Q: What surface of the target does the binder cover?

A: The target is a DUF2591 domain-containing protein from Betaproteobacteria. The binder, an antibody Fv, covers a patch of helix, strand and loop where aromatic side chains lie among positively charged ones. The structures, and every call on whether binding rises, falls or holds, are computed rather than measured.

Q: Here is the target sequence: MKVAELKGALLDYWAGKTDGKKVFIHACVNGAACSVHDRTQWSESSNYSPSTDWSQGGPITEREGIEMFYITKGDVKLPYACFKGLQYSGPDPLIAAMRCYVASKFGEEVPDE

And here is the starting antibody: VH: QVQLQESGPGLVKPSETLSLTCTVSGFSIRYDDWHWVRQAPGKGLEWLGVINGNGNTNYNTPFTSRLTISVDTSKNQFSLKLSSVTAADTAVYYCAREPDLALDHWGQGTLVTVSS VL: EIVLTQSPDFQSVTPKEKVTITCRASQSVSSFLHWYQQKPDQSPKLLIKHATTLVSGIPSRFSGSGSGTDFTLTINSLEAEDAATYYCQQSYSLPLTFGQGTKLEIK

Backbone model:
């Protein structure tokens, strides 16, 4: 699967693997969701959504130094991110940033499962 | 398709080091966590430890002083060394892949006998 | 460490009957309980992950249920090829631990 096409729970899953977390995808009412579990601690799993939740994704972008910006073409601003010489776009800057983050470790493609 | 294959000596003398390698094909070792599990003849399964593609490890408590798990991403392999072996270490040794908390692919296993 | 206790240790079963194997954890493992099948001289094969999720390629006669401390593997209509030893395994906390196994034989 192309990293440029990752979104939702699947993008969150690969972002979690990039961040060194134990992540898994599960079914929920509105489709698939990603959760994280720390098996070194006595803790419950929690929702993991860095591509859609700035409280989770923002710290990653700040810690790693992922650049987020817009490129203006006519009347449209297109979201982009840049990291380690990689550039990705997305429907918003956080998705673009998480795509860059994933590709920085795994390249332009990830396994379908 | 993902395949795992254990290799190494089938006979090890007491007090020596047991050394095994797991070769992974059809999947890059960098994506998931990789485990060693053993099974003494006629007994149940015993977890030994885990390594990720970055070399971070966790070992089962009884083995922390004797066990080393290592990874070579360029060869797509990970390895086990168990020092100071005794007859109690005689077992079938398995390597296994963990993508999402479960061990979804296992090698065929290799019997290691500790004997004089 | 979390101890997993399976019941029964051994069961001799007639084909086409329903088989139930239980696994009890010494403390909650949430849904991080997995089931494996091991035939003689073979490696374990993952059947059910995360307590209830059937693995791709596993026959639909297998199902898993439970959460917390009490888990069940069900084979709704036993086939001769299902004669094997079954293990539960938790991944909630390190070290990873397995149940002692349940051996199924065909009558």
């Amino acid at each position: 699967m192309k990293v440029a096409e990752l979104k939702g729970a699947l993008l969150d899953y690969w972002a979690g693997k990039t961040d060194g977390k134990k992540v898994f995808i599960h079914a929920c009412v509105n489709g698939a969701a990603c959760s994280v579990h720390d098996r070194t601690q006595w803790s419950e799993s929690s929702n993991y959504s860095p591509s859609t939740d700035w409280s989770q994704g923002g710290p990653i972008t700040e810690r790693e130094g992922i650049e987020m910006f817009y490129i203006t073409k006519g009347d449209v601003k297109l979201p982009y991110a840049c990291f380690k010489g990689l550039q990705y776009s997305g429907p918003d800057p956080l998705i673009a940033a998480m795509r860059c983050y994933v590709a920085s470790k795994f390249g332009e493609e990830v396994p379908d499962e | 398709q993902v395949q795992l294959q254990e290799s190494g000596p089938g006979l090890v003398k007491p007090s020596e080091t047991l050394s095994l390698t797991c070769t992974v094909s059809g999947f890059s070792i960098r994506y998931d966590d990789w485990h060693w599990v053993r099974q003494a003849p006629g007994k149940g399964l015993e977890w030994l430890g885990v390594i990720n593609g970055n070399g971070n490890t966790n070992y089962n408590t009884p083995f922390t002083s004797r066990l080393t798990i290592s990874v070579d991403t360029s060869k797509n392999q990970f390895s086990l060394k168990l020092s100071s072996v005794t007859a109690a270490d005689t077992a079938v040794y398995y390597c296994a892949r963990e993508p999402d908390l479960a061990l979804d692919h296992w090698g065929q296993g290799t019997l290691v006998t500790v004997s004089s | 460490e979390i101890v997993l206790t399976q019941s029964p240790d051994f069961q001799s079963v007639t084909p086409k009957e329903k088989v139930t194997i239980t696994c009890r954890a010494s403390q909650s493992v949430s849904s991080f309980l997995h089931w494996y099948q091991q035939k003689p001289d073979q490696s374990p094969k993952l059947l059910i992950k995360h307590a209830t999720t059937l693995v791709s390629g596993i026959p639909s006669r297998f199902s898993g249920s439970g959460s917390g401390t009490d888990f069940t593997l069900t084979i709704n209509s036993l086939e001769a090829e299902d004669a094997a030893t079954y293990y539960c395994q938790q991944s909630y906390s390190l070290p990873l631990t397995f149940g002692q196994g349940t051996k199924l034989e065909i009558k």

How are the residues named?

A: H: marks the heavy chain and L: the light chain, while target residues have no prefix. Numbering is sequential along each chain.

Q: In CDR-H1, H:Y31 lies against W14, F106 and P111, and its backbone hydrogen-bonds to K17. Is the H:Y31A design a stronger or weaker binder than the start?

A: Neither, it is predicted to be about on par. Alanine keeps W14 and F106 but loses P111 and K17. A new hydrogen bond from H:R30 to the K105 backbone may compensate.

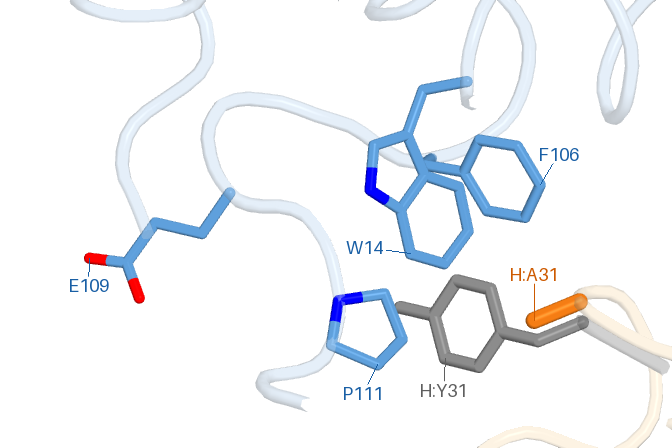
H:Y31A beside W14, F106 and P111, with the old side chain gray, the new one orange and target residues blue. Each close-up shows one of several predicted models, with close polar atoms joined by dashes; the text counts only contacts that most of the models share.

Q: H:L101, in CDR-H3, rests against K22 and F24. How is binding affected by H:L101D?

A: It isn't, really, in the prediction. Aspartate trades those contacts for a hydrogen bond to H37, apparently an even exchange.

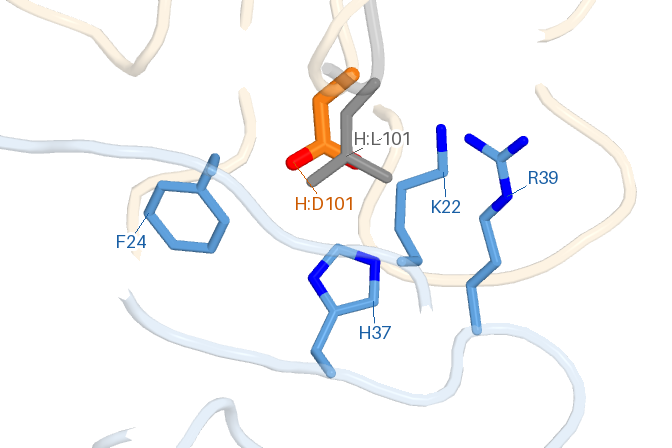
H:L101D with K22, F24, H37 and R39.

Q: Back at the tyrosine against W14, F106 and P111, what is the verdict on H:Y31F?

A: No real change is expected. Phenylalanine keeps the same packing and the backbone bond to K17, so the hydroxyl seems dispensable.

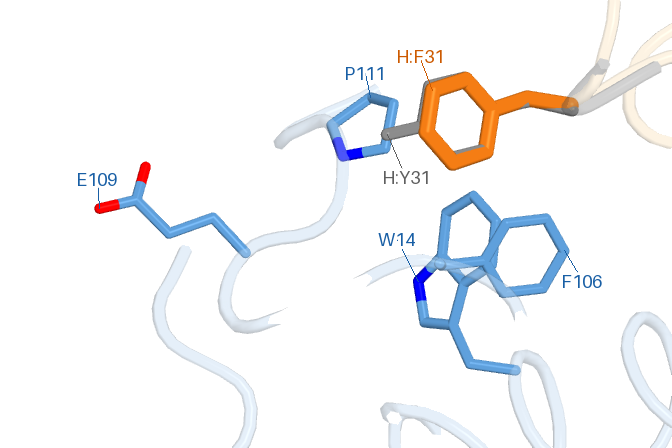
H:Y31F with W14, F106 and P111.

Q: L:L96, in CDR-L3, only grazes R39. Should L:L96Q be avoided?

A: Yes, predicted binding drops sharply, and the antibody cannot be placed reliably. So faint a contact doesn't explain the loss. Perhaps leucine supports the loop or the chain pairing in a way that polar glutamine cannot.

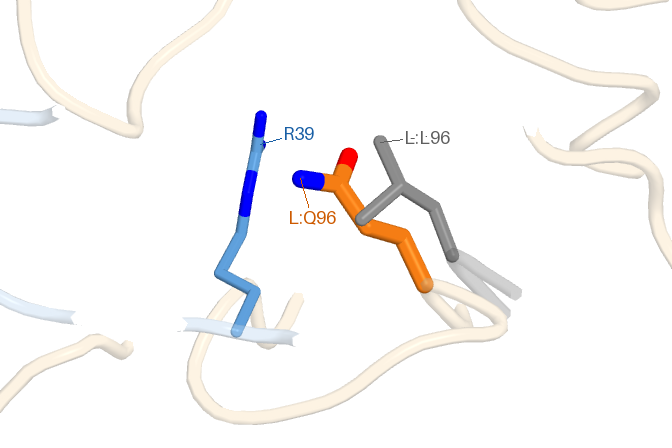
L:L96Q near R39.

Q: In the same loop, L:Y92 sits against H37 and S43. Its backbone hydrogen-bonds to H37, and its side chain to the S43 backbone. Does L:Y92R bind more strongly or more weakly than the running best?

A: More weakly, by prediction, and its new contacts are uncertain. A flexible, charged arginine probably substitutes poorly for a flat ring against H37.

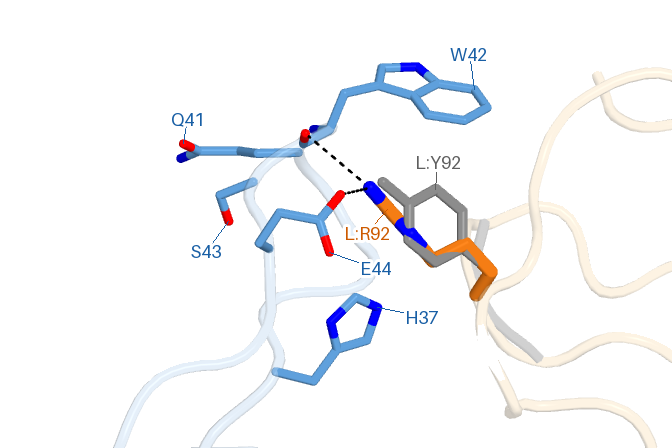
L:Y92R with H37, W42 and S43.

Q: In CDR-L1, L:F32 touches F24, H37 and S45. How is binding affected by L:F32Y together with H:Y31F, beside W14, and H:L101D, beside K22 and F24?

A: Very negatively in the model, with no dependable binding geometry. The heavy-chain mutations are each neutral alone, so the added hydroxyl at L:32 may fit badly, or the mutations may be harmful only in combination.

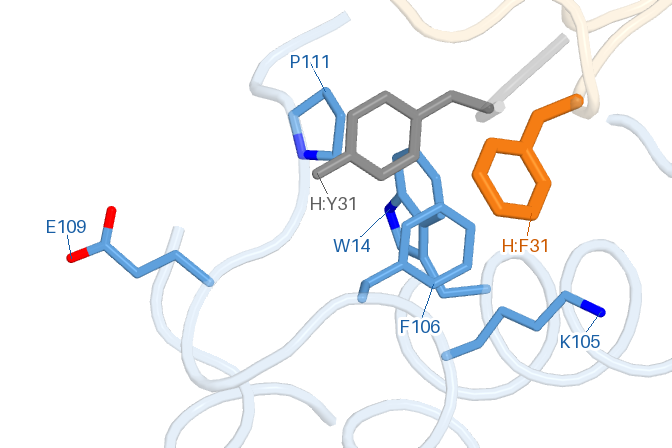
H:Y31F, from the combined design, with W14, F106 and P111.

Q: Returning to the tyrosine against H37 and S43, what is the verdict on L:Y92V?

A: Unfavorable: weaker predicted binding, with the placement unresolved. Valine is nonpolar but short and branched. Taken with arginine, it suggests that the ring's shape and reach matter here.

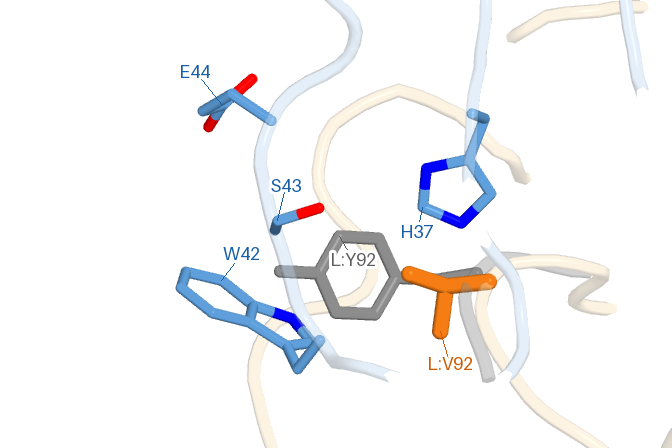
L:Y92V with H37, W42 and S43.

Q: H:E98, in CDR-H3, forms salt bridges with K22 and R39. Should H:E98M be avoided when combined with H:Y31F and L:Y92F, at the rings against W14 and H37 respectively?

A: Yes, computed binding falls steeply, leaving no trustworthy picture of the contacts. Methionine cannot pair with positive charges, which is a plausible cause, though this design doesn't isolate it.

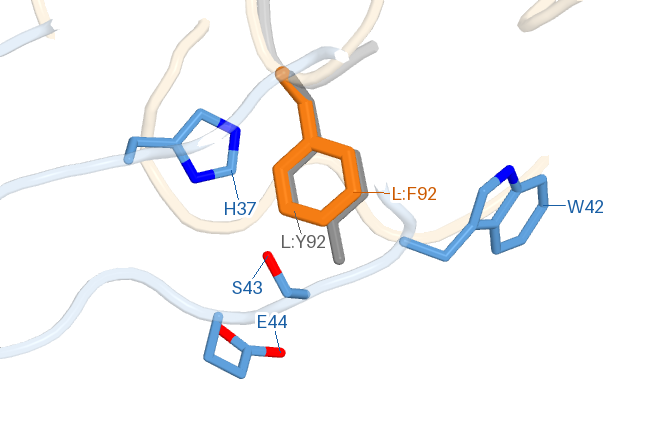
L:Y92F laid onto the earlier design's pose, with H37, W42 and S43.

Q: L:S30, in CDR-L1, just brushes E44. Is L:S30D stronger or weaker than the running best?

A: Neither, it is modelled as about level, so the start remains the running best. Aspartate skims S45, while L:F32 loses its packing with S45 and L:Y92 its packing with S43. This edge of the site seems to tolerate small rearrangements.

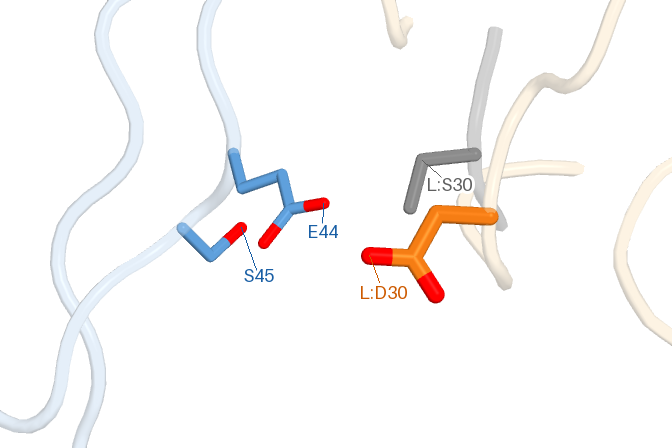
L:S30D near E44 and S45.

Q: H:G53, in CDR-H2, has no steady contact with the target. How is binding affected by H:G53S?

A: Positively, the prediction says, and this becomes the running best. Serine hydrogen-bonds to K105. Elsewhere, H:L101 and L:L96 settle against R39, while H:D33 loses its salt bridge to it. The gain likely comes from offering the lysine a small polar partner where glycine has no side chain.

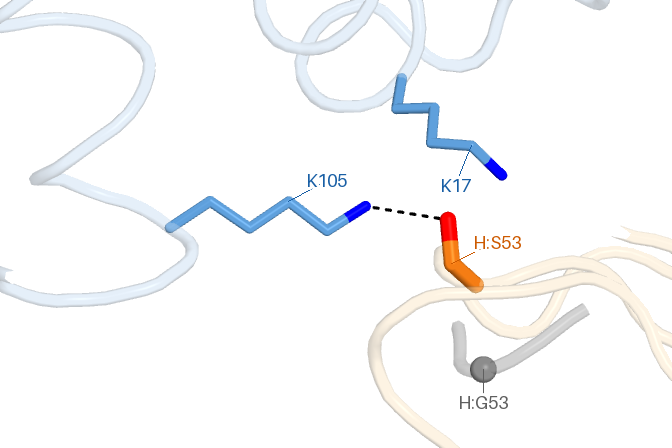
H:G53S with K17 and K105.

Q: With H:G53S carried forward, H:Y31 still meets W14, F106 and P111, H:E98 pairs with K22 and R39, and L:S91 in CDR-L3 lightly touches H37 and R39. What is the verdict on H:Y31H, H:E98N and L:S91E together?

A: Strongly unfavorable: predicted binding is much weaker, and no clear arrangement emerges. Removing the charge at H:98 is again a suspect, but so is fitting a longer, charged residue at L:91, and the effects cannot be separated.

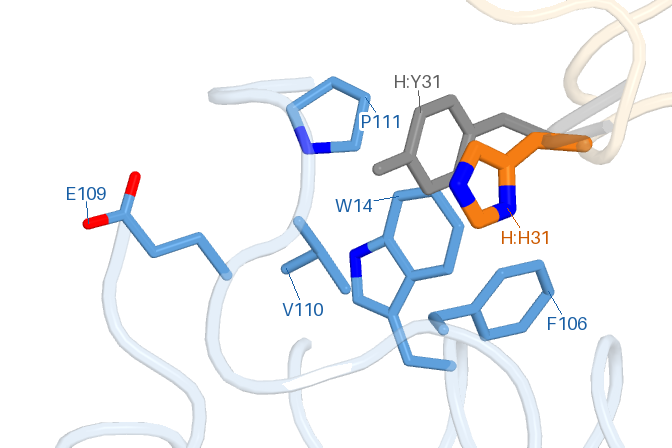
H:Y31H laid onto the earlier design's pose, with W14, F106 and P111.

Q: H:D100, in CDR-H3, leans on F24. Should H:D100H be avoided?

A: Yes, modelled binding drops. Histidine leaves F24 to lie against Y13 and hydrogen-bond to E113. H:D33 regains its salt bridge with R39, but the H:P99 backbone loses its bond to K17. The larger side chain may disturb how the loop sits.

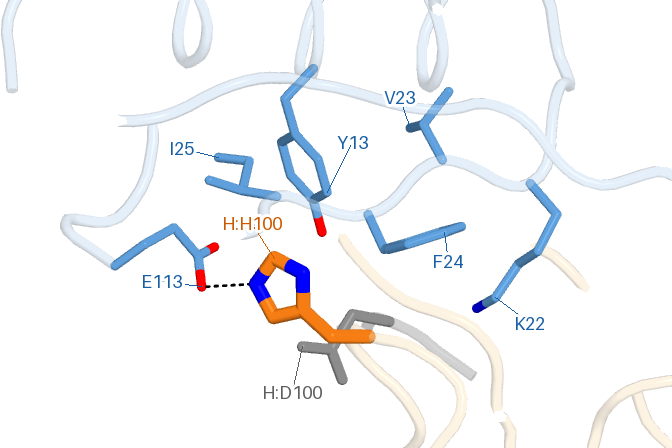
H:D100H with Y13, F24 and E113.

Q: L:F32 still lies against F24, H37 and S45. Is L:F32V a stronger or weaker binder than the running best?

A: Stronger, as predicted, so it joins H:G53S in the running best. Valine retains only a glancing contact with S45, and L:L96 comes away from R39. These losses don't explain the gain, though a smaller side chain might relieve crowding.

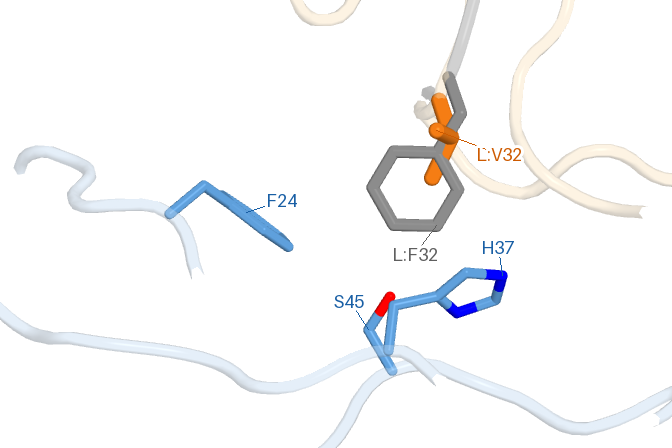
L:F32V with F24, H37 and S45.

Q: Now H:D100 touches F24, H:L101 touches K22, F24 and R39, and L:Q27 in CDR-L1 rests on W42. How is binding affected by combining H:D100Y, H:L101W and L:Q27I?

A: Negatively, by a wide predicted margin, and the new contacts cannot be assigned. Adjacent bulky rings may overfill the space around F24, but no single mutation can be blamed.

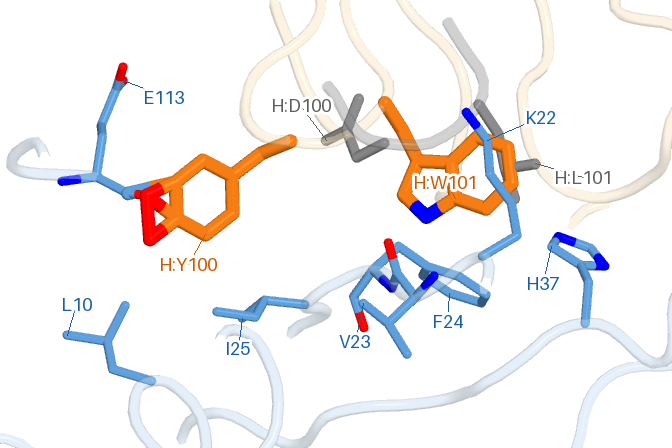
H:L101W and H:D100Y with K22, F24 and H37.

Q: With L:F32V in place and H:D100 still against F24, what is the verdict on H:D100H?

A: Unfavorable: this time predicted binding is far weaker. Histidine presses against Y13 and hydrogen-bonds to it, and the antibody shifts. H:N54 gains a bond to the T18 backbone and L:L94 reaches W42, but H:E98 loses its salt bridge to R39, H:P99 its bond to K17, and H:L101 its contact with K22. In both backgrounds, histidine seems to unsettle CDR-H3.

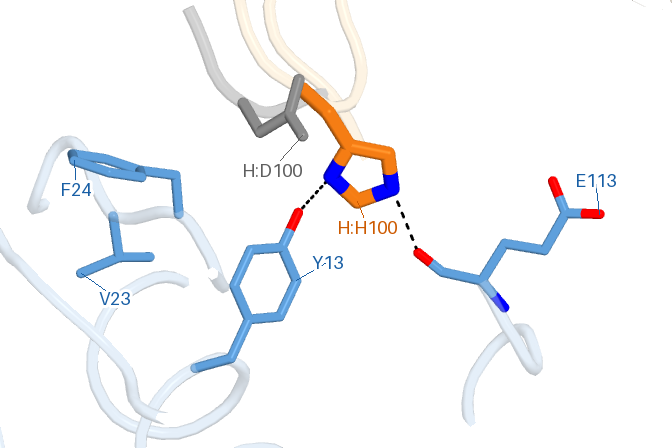
H:D100H with Y13, V23, F24 and E113.

Q: L:Y92 still has its packing and hydrogen bonds with H37 and S43. Should L:Y92F be avoided?

A: Not necessarily; it is predicted to be neutral, and the running best keeps tyrosine. Phenylalanine preserves the packing and the backbone bond to H37, losing only the bond to S43. Given the arginine and valine results, the ring appears to matter more than its hydroxyl.

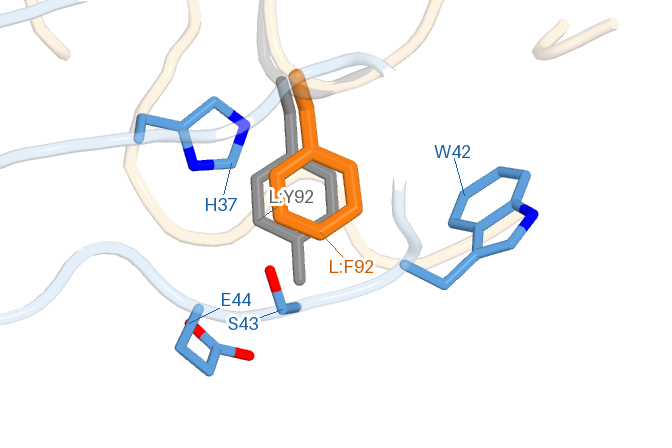
L:Y92F with H37, W42 and S43.

Q: L:S30 is just within reach of E44. In CDR-L3, L:S93 touches W42, and L:L94 lies along R39, their backbones hydrogen-bonded. Is a design with L:S30T, L:S93I and L:L94W stronger or weaker than the running best?

A: Stronger in the prediction, and all three are kept. Threonine sits against E44, isoleucine against W42, and tryptophan against R39 with the backbone bond intact. L:S91 now hydrogen-bonds to R39 through backbone and side chain, and L:L96 regains its packing with R39 as H:L101 loses its own. The larger side chains may fit this target loop more snugly, though none can be credited individually.

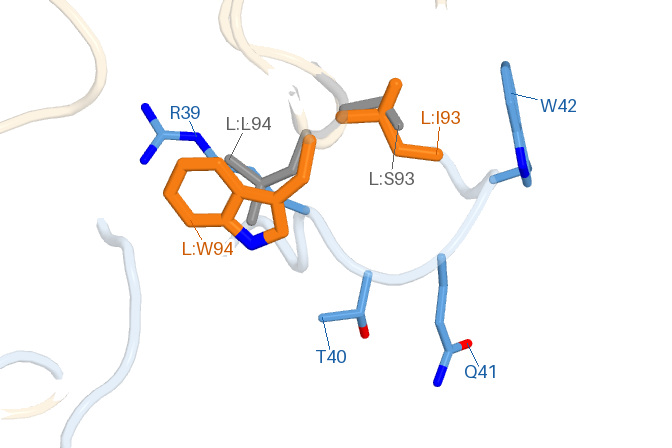
L:L94W and L:S93I with R39, T40, Q41 and W42.

Q: Which design is best overall?

A: The one carrying H:G53S, L:S30T, L:F32V, L:S93I and L:L94W. It is predicted to bind far better than the start, and its interface is modelled with confidence.

Its sequence is: VH: QVQLQESGPGLVKPSETLSLTCTVSGFSIRYDDWHWVRQAPGKGLEWLGVINSNGNTNYNTPFTSRLTISVDTSKNQFSLKLSSVTAADTAVYYCAREPDLALDHWGQGTLVTVSS VL: EIVLTQSPDFQSVTPKEKVTITCRASQSVTSVLHWYQQKPDQSPKLLIKHATTLVSGIPSRFSGSGSGTDFTLTINSLEAEDAATYYCQQSYIWPLTFGQGTKLEIK

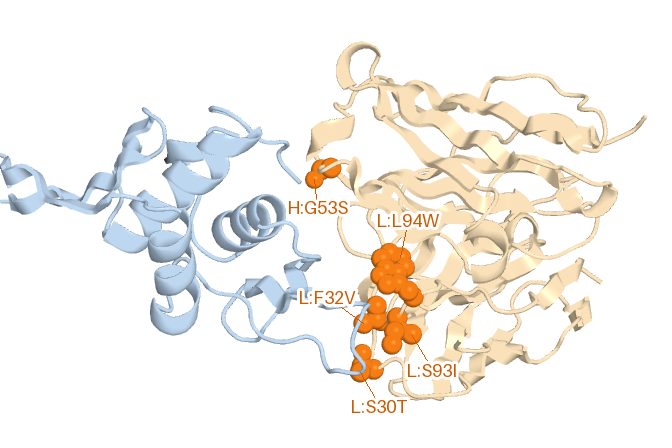
The whole final complex, with the target pale blue, the binder pale orange and the side chains that differ from the start as orange spheres.

Q: So what does this target want from a binder?

A: The predictions favor acidic and polar partners for its positive charges. H:D32 pairs with K17, H:D33 with K22, and H:E98 with K22 and R39, while H:S53 and H:N54 hydrogen-bond to K105. Of these, only the serine's benefit is shown by a single mutation.

They also favor a close fit between CDR-L3 and the target loop from H37 to S43. That means an aromatic ring at L:92, with L:S91 and L:L96 beside R39. Isoleucine at L:93, tryptophan at L:94 and threonine at nearby L:30 are favored as a set. At L:32, the smaller valine is preferred to phenylalanine. H:31, against W14 and F106, accepts alanine or phenylalanine, and H:101 accepts aspartate, each as a lone change.

The predictions argue against glutamine at L:96, arginine or valine at L:92, and histidine at H:100. With less certainty, since the evidence comes from combined mutations, they also discourage removing the charge at H:98, placing tyrosine at L:32, or putting large rings at both H:100 and H:101.